Shaping a nanobody against a thioesterase superfamily protein

How does a binder fit a surface where acidic, basic and greasy side chains sit side by side? Every polar group it covers gives up water and needs a new partner, and a charge that attracts one neighbor may repel the next. That is the problem posed by our target, a thioesterase superfamily protein from Hoyosellaceae.

Target sequence: MADTYKCQVEVRWGDSDMLGHVNNTKFIEYAQEARVRFIAENFGHAFTAGKAVVVRHLEADFERPLFTESGPVTVELEVLTIGTSSFTIRHRVFDNAGQRAGALTAVLVAFSTTSNSSRPLEPAEREGLEAYLVTEE

Starting nanobody: EVKLVESGGGLVQPGGSLRLSCAASGFTVSDMLMGWYRQTPGKQRDLVADISISGSIHYGDSVKGRFTISRDNTKNTVYLQMNSLKPEDTAVYYCAAITPGGILISYWGQGTQVTVSS

Predicted starting complex, target first:
């Protein structure tokens, strides 16, 4: 059974819009914070000089509103696919009562800032991703 | 230009304390995931502690309860307070900054040696 990466993200007072709800763009930011931490913990030092990861594609579903008091939110991450230079991460955002409020899917590409082009995933990066690789239903 | 400069390493006896500093320039420390990693010879770098842009803090299991990461936005500096040091804490400690957003790029300092021995 593949692991699910879980990360708590704080909801800031300033995240709410004039309607009293957390702005939908903040869902993307919460997912982004969790994704950055996931990558840093699982293969972050593989980001030596000249190496990066780029978000190529992002889909988001905003399912239920969040409020400041809904925080901390839990973002769950799982890896859906691993290619030669790319991988896909599914993010699920839960309020502090455990209710899912949104879901995001990102396609990321390993990238070289030296050549300004995609690069193959390194073995250590692949191993880190494989620990969280799940099968889509 | 993003730059990270670590300081505060040294030789310390078991049970002692050290405070590491990471002075940042070229960006604001609250705009990136800031962290401390350590590496012993022949091993991969291990997460010690990080602090996210939202202020969430995580620690590696072996340092939880003994080390404290903090951020001083007025000095644009991140700290690692290391207490109850053990010989197994001996390593080169690196400060790292990781960009949020559509491109994830890491920036690293040159490291500072921490040695815990009698």
């Amino acid at each position: 059974m593949a692991d699910t990466y879980k990360c708590q993200v704080e909801v800031r007072w300033g995240d709410s819009d004039m309607l009293g709800h957390v702005n939908n763009t903040k869902f993307i930011e919460y997912a982004q914070e969790a994704r950055v931490r996931f990558i840093a913990e699982n293969f972050g030092h593989a980001f030596t000089a000249g190496k990066a990861v780029v978000v190529r594609h992002l889909e988001a579903d905003f399912e239920r509103p969040l409020f400041t008091e809904s925080g901390p939110v839990t973002v769950e991450l799982e890896v859906l696919t691993i290619g030669t230079s790319s991988f896909t991460i599914r993010h699920r955002v839960f309020d502090n009562a455990g209710q899912r409020a949104g879901a995001l899917t990102a396609v990321l590409v390993a990238f070289s800032t030296t050549s300004n082009s995609s690069r193959p995933l390194e073995p250590a990066e692949r191993e880190g991703l494989e620990a969280y690789l799940v099968t889509e239903e | 230009e993003v730059k990270l400069v670590e300081s505060g390493g040294g030789l310390v006896q078991p049970g002692g304390s050290l405070r590491l500093s990471c002075a940042a320039s070229g960006f604001t420390v609250s705009d990136m995931l800031m962290g401390w990693y350590r590496q012993t010879p022949g091993k991969q770098r291990d997460l010690v502690a990080d602090i996210s842009i939202s202020g969430s803090i995580h620690y590696g299991d072996s340092v939880k309860g003994r080390f404290t990461i903090s951020r001083d936005n007025t000095k644009n500096t991140v700290y690692l307070q290391m207490n109850s040091l053990k010989p197994e804490d001996t390593a080169v400690y690196y400060c790292a900054a990781i960009t949020p957003g559509g491109i994830l790029i890491s920036y690293w300092g040159q490291g500072t040696q921490v040695t815990v021995s009698s």

All the structures and binding outcomes here come from computation, and none from measurement. Residues are numbered sequentially along each chain, without an antibody numbering scheme. Every substitution is in the binder, and each design is built on and compared with the current lead, initially the starting nanobody.

In binder CDR3, S106 rests against target F47 and hydrogen-bonds to its backbone. What's the binding outcome of S106P?

Prediction: A large improvement, and this becomes the current lead. Proline lies against target loop residues F47, T48 and A49, with a backbone hydrogen bond to A49. Its rigid ring may hold CDR3 in a shape that matches this loop.

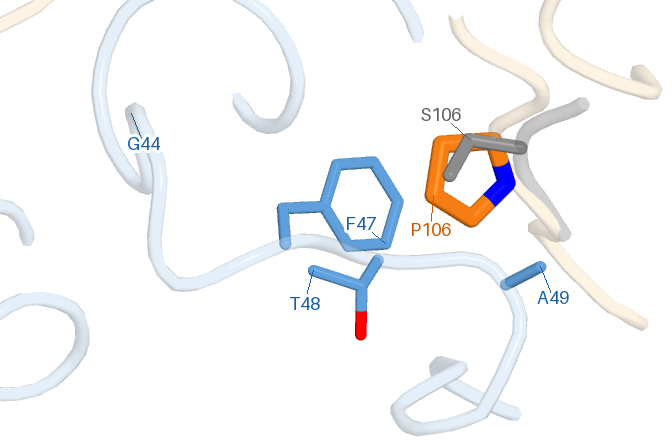
S106P beside target F47, T48 and A49, with the old side chain gray, the new one orange and target residues blue. Throughout, dashed lines are the polar contacts of just the one model drawn; some don't hold up in repeat predictions, and the text doesn't count them.

Binder L104 touches V36 and I39 on the target helix and pairs its backbone with target V53. Is binding preserved in the L104Y design?

Prediction: Yes, essentially preserved, and the current lead stands. Tyrosine keeps those contacts, hydrogen-bonds to target R35 and reaches V55 and L108. The cost of accommodating a large polar ring may cancel these gains.

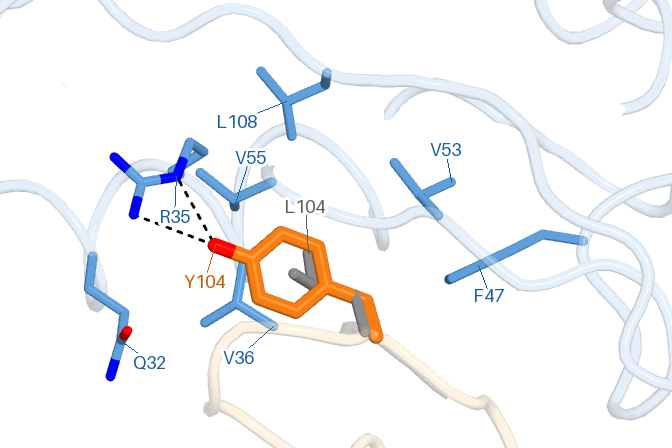
L104Y among target R35, V36, V53, V55 and L108.

Binder G101, in CDR3, only grazes target Q32 and V55. If we can afford only designs that improve binding, does G101A qualify?

Prediction: It doesn't; binding goes down. Alanine just brushes target Q32, so contacts explain little. The loop may need glycine's backbone freedom.

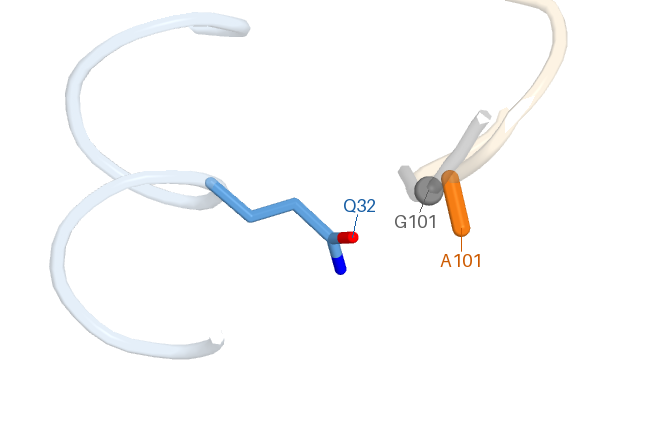
G101A beside target Q32.

Return to binder L104, against target V36 and I39. What does L104I do to binding?

Prediction: It improves it, giving a new current lead. Isoleucine keeps both contacts and the backbone bond to target V53, and adds F47, although binder P106 loses its backbone bond. A beta-branched side chain favors an extended backbone, which may suit pairing with the target strand.

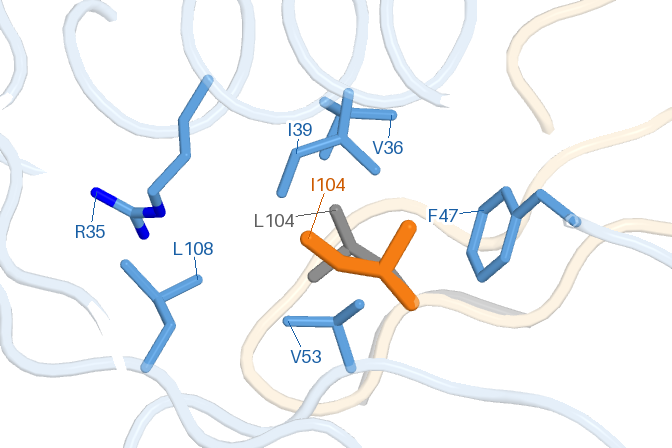
L104I among target V36, I39, F47 and V53.

In binder CDR2, S52 hydrogen-bonds to target E33. Does binding survive S52V?

Prediction: No, it's greatly reduced. Valine touches target E33 and R37 but has no hydroxyl, so it probably crowds a carboxylate while depriving it of a partner.

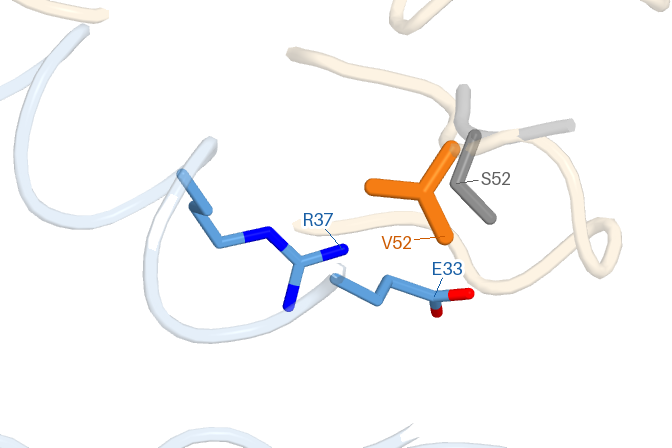
S52V beside target E33 and R37.

Binder D50, also in CDR2, forms a salt bridge with target R37 but sits near the like charge of E41. Does D50Q qualify as an improvement?

Prediction: It doesn't; binding falls. Glutamine hydrogen-bonds to target E41 but lets go of R37, as does the backbone of binder S56. Engaging that arginine seems to matter more than relieving the repulsion.

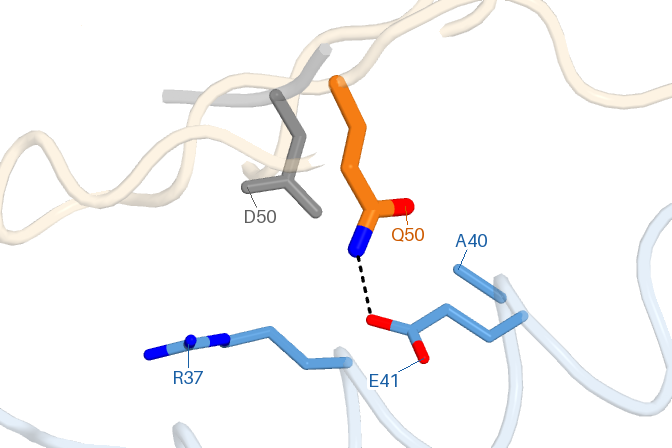
D50Q beside target R37, A40 and E41.

Binder H58, in CDR2, touches target C7 and hydrogen-bonds to R37 and the Q8 backbone. Binder I105, in CDR3, skims target K51, A52 and T113. What's the outcome of H58K+I105M?

Prediction: An improvement, and both substitutions are carried forward. Lysine forms a salt bridge with target E41 and a hydrogen bond with Y5, while methionine settles against G50 and A52. The charge pair, the closer packing or both could be responsible.

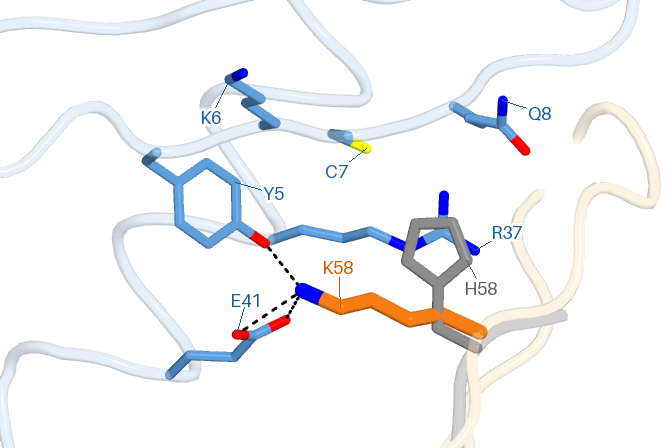
H58K among target Y5, C7, Q8, R37 and E41.

Binder L33, in CDR1, lies on target V36 and R37, and binder I104 on target V36 and I39. Is binding preserved with L33F+I104M?

Prediction: No, it's reduced. Phenylalanine keeps the same partners and methionine adds packing against target R35 and V53, so the contacts offer no clear cause. Extra bulk or lost beta-branching may contribute.

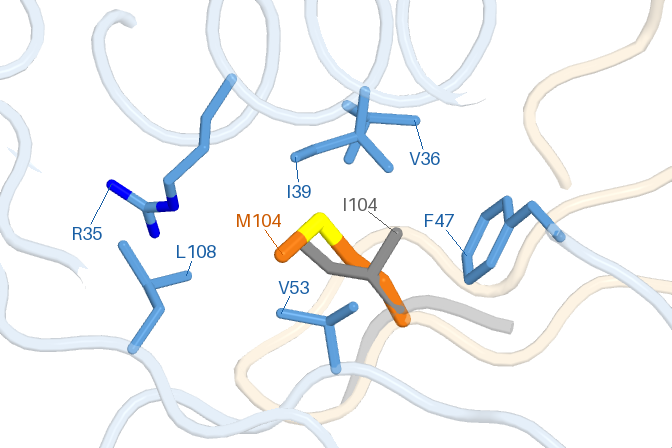
I104M among target R35, V36, I39 and V53.

Binder I98, in CDR3, covers target V36 and A40. On a budget reserved for gains, does I98M make the cut?

Prediction: It doesn't; binding is flat, and isoleucine stays. Methionine covers the same residues and reaches target F47, perhaps paying for that reach by immobilizing a more flexible chain.

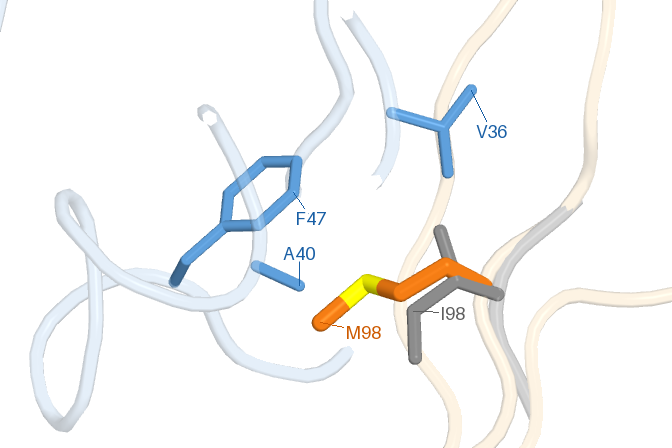
I98M beside target V36, A40 and F47.

Binder S56, in CDR2, hydrogen-bonds to target E33 and the E10 backbone, and through its own backbone to R37. Binder G101 hardly meets the target. How does S56H+G101H affect binding?

Prediction: A large reduction. Binder H56 bonds to target R37 but loses serine's links to E10 and E33, while binder H101 bonds to target Q32. Either ring may be too large, and position 101 has already fared poorly with alanine.

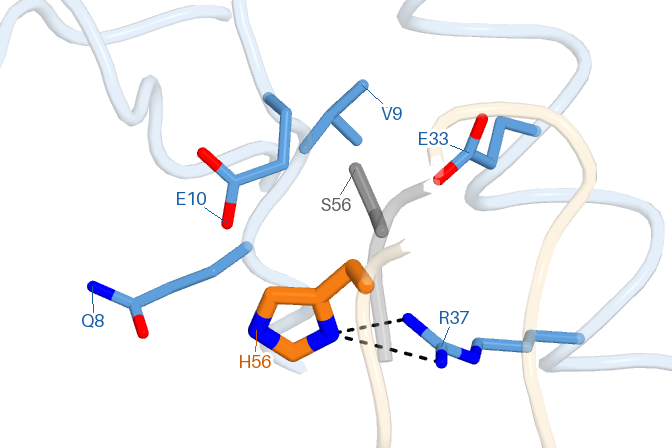
S56H among target Q8, E10, E33 and R37.

Binder K58 bonds to target E41 and Y5, and binder I103, in CDR3, leans on target V54. Does binding hold up in K58E+I103F?

Prediction: No, it drops sharply. Glutamate pairs with target R37 but puts a negative charge near E41, and phenylalanine adds contact with target F111. The charge reversal is a plausible cause, though it is not tested alone.

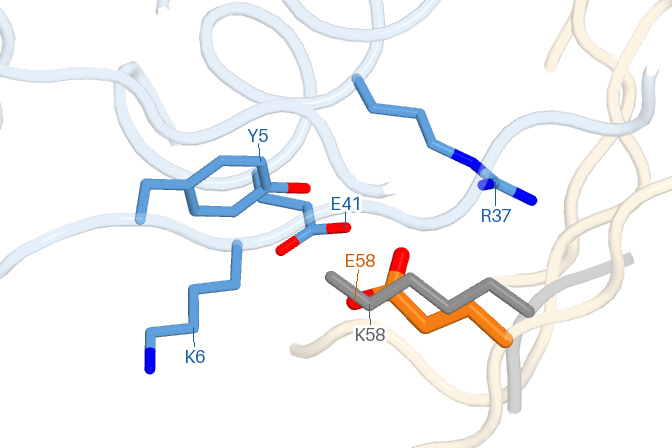
K58E beside target Y5, R37 and E41.

Binder D50 pairs with target R37, while its CDR2 neighbor S54 touches target R12 and hydrogen-bonds to E33. If only gains count, does D50P+S54G qualify?

Prediction: It doesn't; binding goes far down. Proline makes no lasting target contact, glycine scarcely reaches target R12, and binder S56 loses bonds to target E33 and R37. Together the substitutions appear to unravel CDR2's polar network.

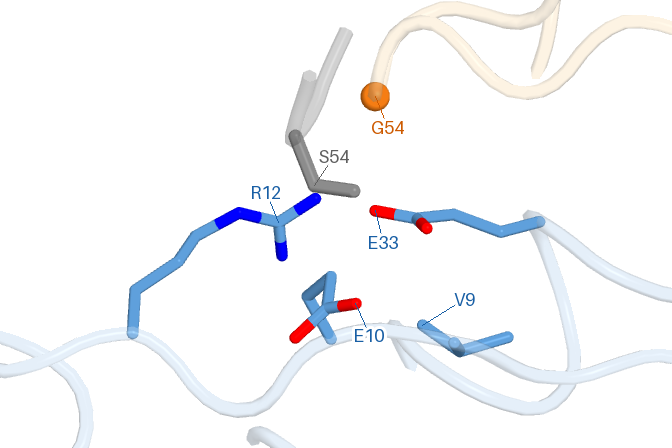
S54G beside target R12 and E33.

Binder S52, S54 and S56 all hydrogen-bond to target E33. What's the binding outcome of S52M+S54D+S56M?

Prediction: A steep reduction. Binder M52 presses against target C7, E33 and R37, and binder M56 against target Q8 and E10. The aspartate bonds to the target E10 backbone but lies near E33. That glutamate trades its hydroxyl partners for a like charge, probably a costly exchange.

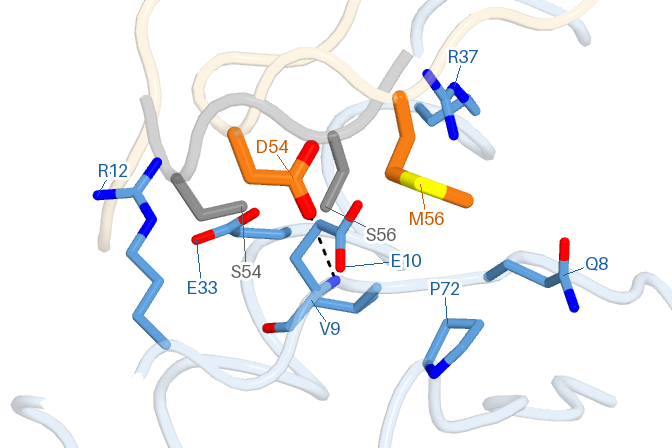
S56M and S54D among target Q8, E10, E33 and R37.

Now take binder S56 alone, with its bonds to target E10, E33 and R37. Is binding preserved with S56L?

Prediction: No, it's much reduced. Leucine lies along target Q8, V9 and E10, and of those bonds only its backbone link to R37 remains. This suggests that greasy packing cannot replace a small polar group here.

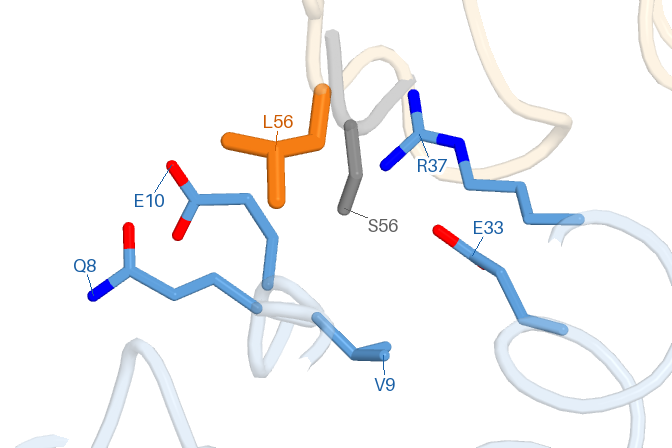
S56L among target Q8, V9, E10 and R37.

From the same serine and the same bonds, would S56D earn a place among designs that improve binding?

Prediction: It wouldn't; binding goes down. Aspartate gains a salt bridge with target R37 but gives up the hydroxyl's bonds and approaches the negative E10. A neutral side chain likely fits better between these opposite charges.

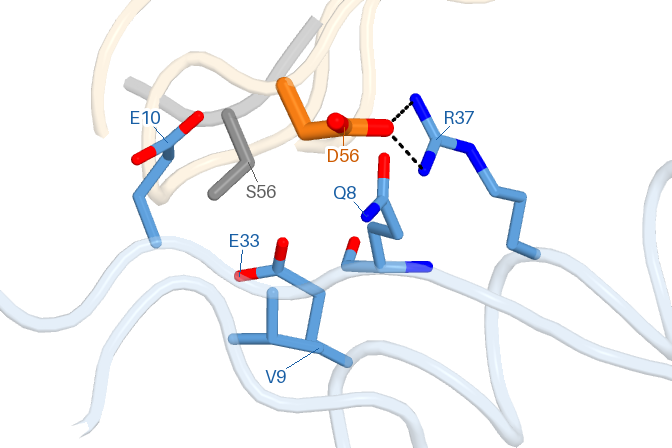
S56D among target Q8, E10, E33 and R37.

Binder S52 and S54 share target E33 as a partner, and the latter serine also touches target R12. What follows from S52F+S54D?

Prediction: A large reduction in binding. Phenylalanine lies on target R37, and aspartate pairs with that arginine while sitting near E33. Both serine bonds vanish, along with binder D50's salt bridge, which probably outweighs the new pairing.

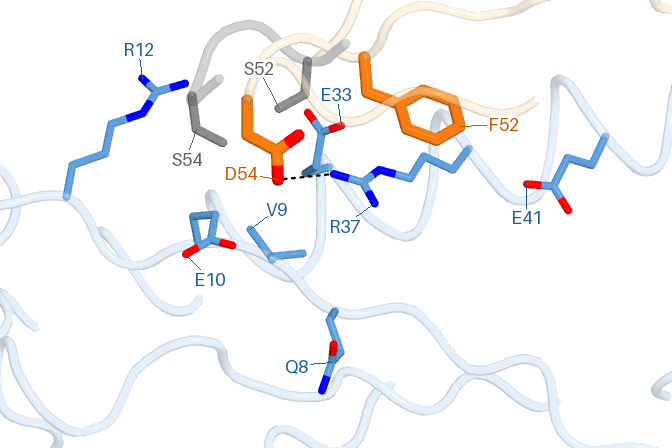
S54D and S52F among target E10, E33 and R37.

Binder D50 holds target R37, binder S54 meets target R12 and E33, and binder P100, in CDR3, lightly brushes target Q32 and V36. Is binding preserved with D50Y+S54R+P100V?

Prediction: Preserved and improved, and all three enter the current lead. Tyrosine lies along the target helix and hydrogen-bonds to both R37 and E41. Arginine forms salt bridges with target D15 and E29 and contacts V9, R12, Y30 and E33, despite R12's like charge. Valine sits against target Q32 and V36. Unlike glutamine, tyrosine keeps R37 engaged while removing the repulsion, which may help, but no single substitution can take the credit.

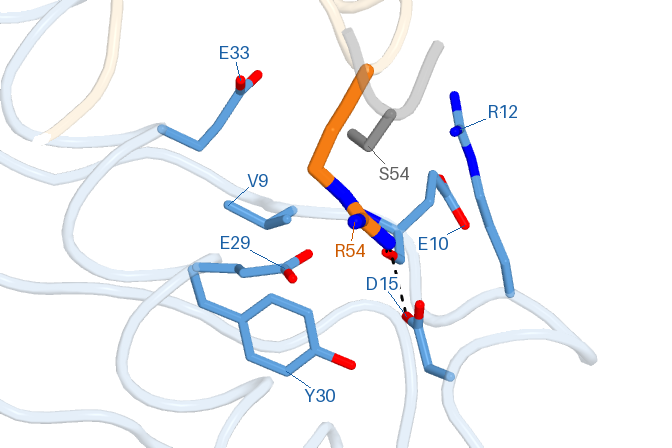
S54R among target R12, D15, E29, Y30 and E33.

Binder R54 now bridges to target D15 and E29, while binder T99 and G101 make only glancing contact from CDR3. Does R54L+T99I+G101A qualify as a gain?

Prediction: It doesn't; binding falls steeply. Leucine contacts only target E33, and neither new CDR3 residue keeps a steady hold. The lost salt bridges probably matter, though G101A is also unfavorable alone.

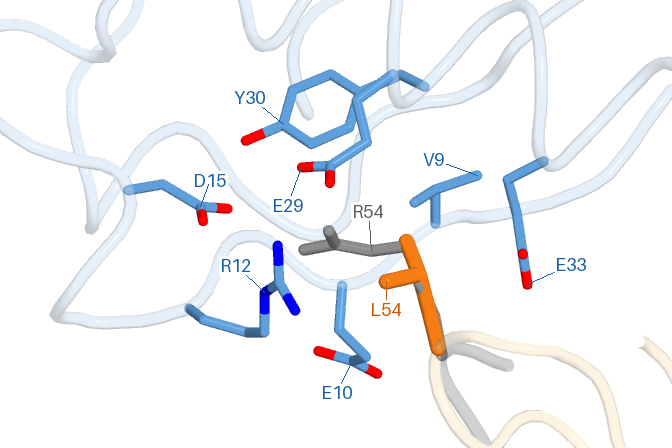
R54L among target R12, D15, E29 and E33.

The best design of the series carries D50Y+S54R+H58K+P100V+L104I+I105M+S106P. It is predicted to bind far better than the start, with a confidently modelled interface.

Final sequence: EVKLVESGGGLVQPGGSLRLSCAASGFTVSDMLMGWYRQTPGKQRDLVAYISIRGSIKYGDSVKGRFTISRDNTKNTVYLQMNSLKPEDTAVYYCAAITVGGIIMPYWGQGTQVTVSS

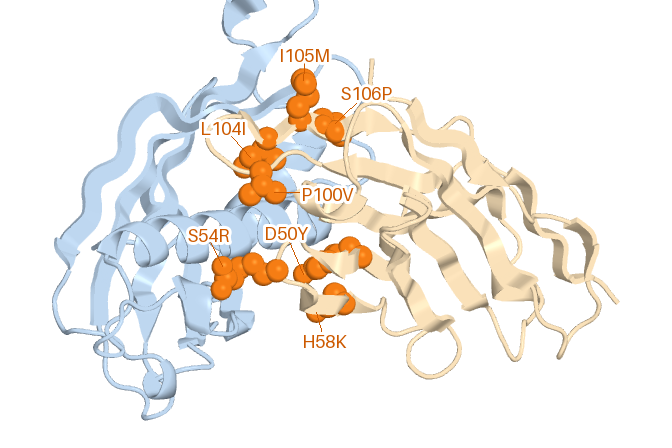
The final complex, with the target pale blue, the binder pale orange and side chains that differ from the start as orange spheres.

So what does this target want? In binder CDR2, the predictions favor partners for its mixed charges: small, neutral serines at 52 and 56 beside target E33 and R37, and a residue at 50 that engages R37, with tyrosine also reaching E41. They favor arginine at 54 for target D15 and E29, and lysine at 58 for target E41, although the choices at 50, 54 and 58 gain only in combinations.

In binder CDR3, they favor a nonpolar surface and a backbone that pairs with target V53 and V55. Proline at 106 and isoleucine at 104 have the clearest support. Valine at 100 and methionine at 105 accompany gains, and 98 accepts isoleucine or methionine.

The predictions argue against replacing binder G101, putting larger greasy groups at 52 or 56, and adding acids at 54, 56 or 58 near the target's glutamates. Extra contact alone is a poor reason to enlarge a side chain, especially if it costs a charged target residue its partner.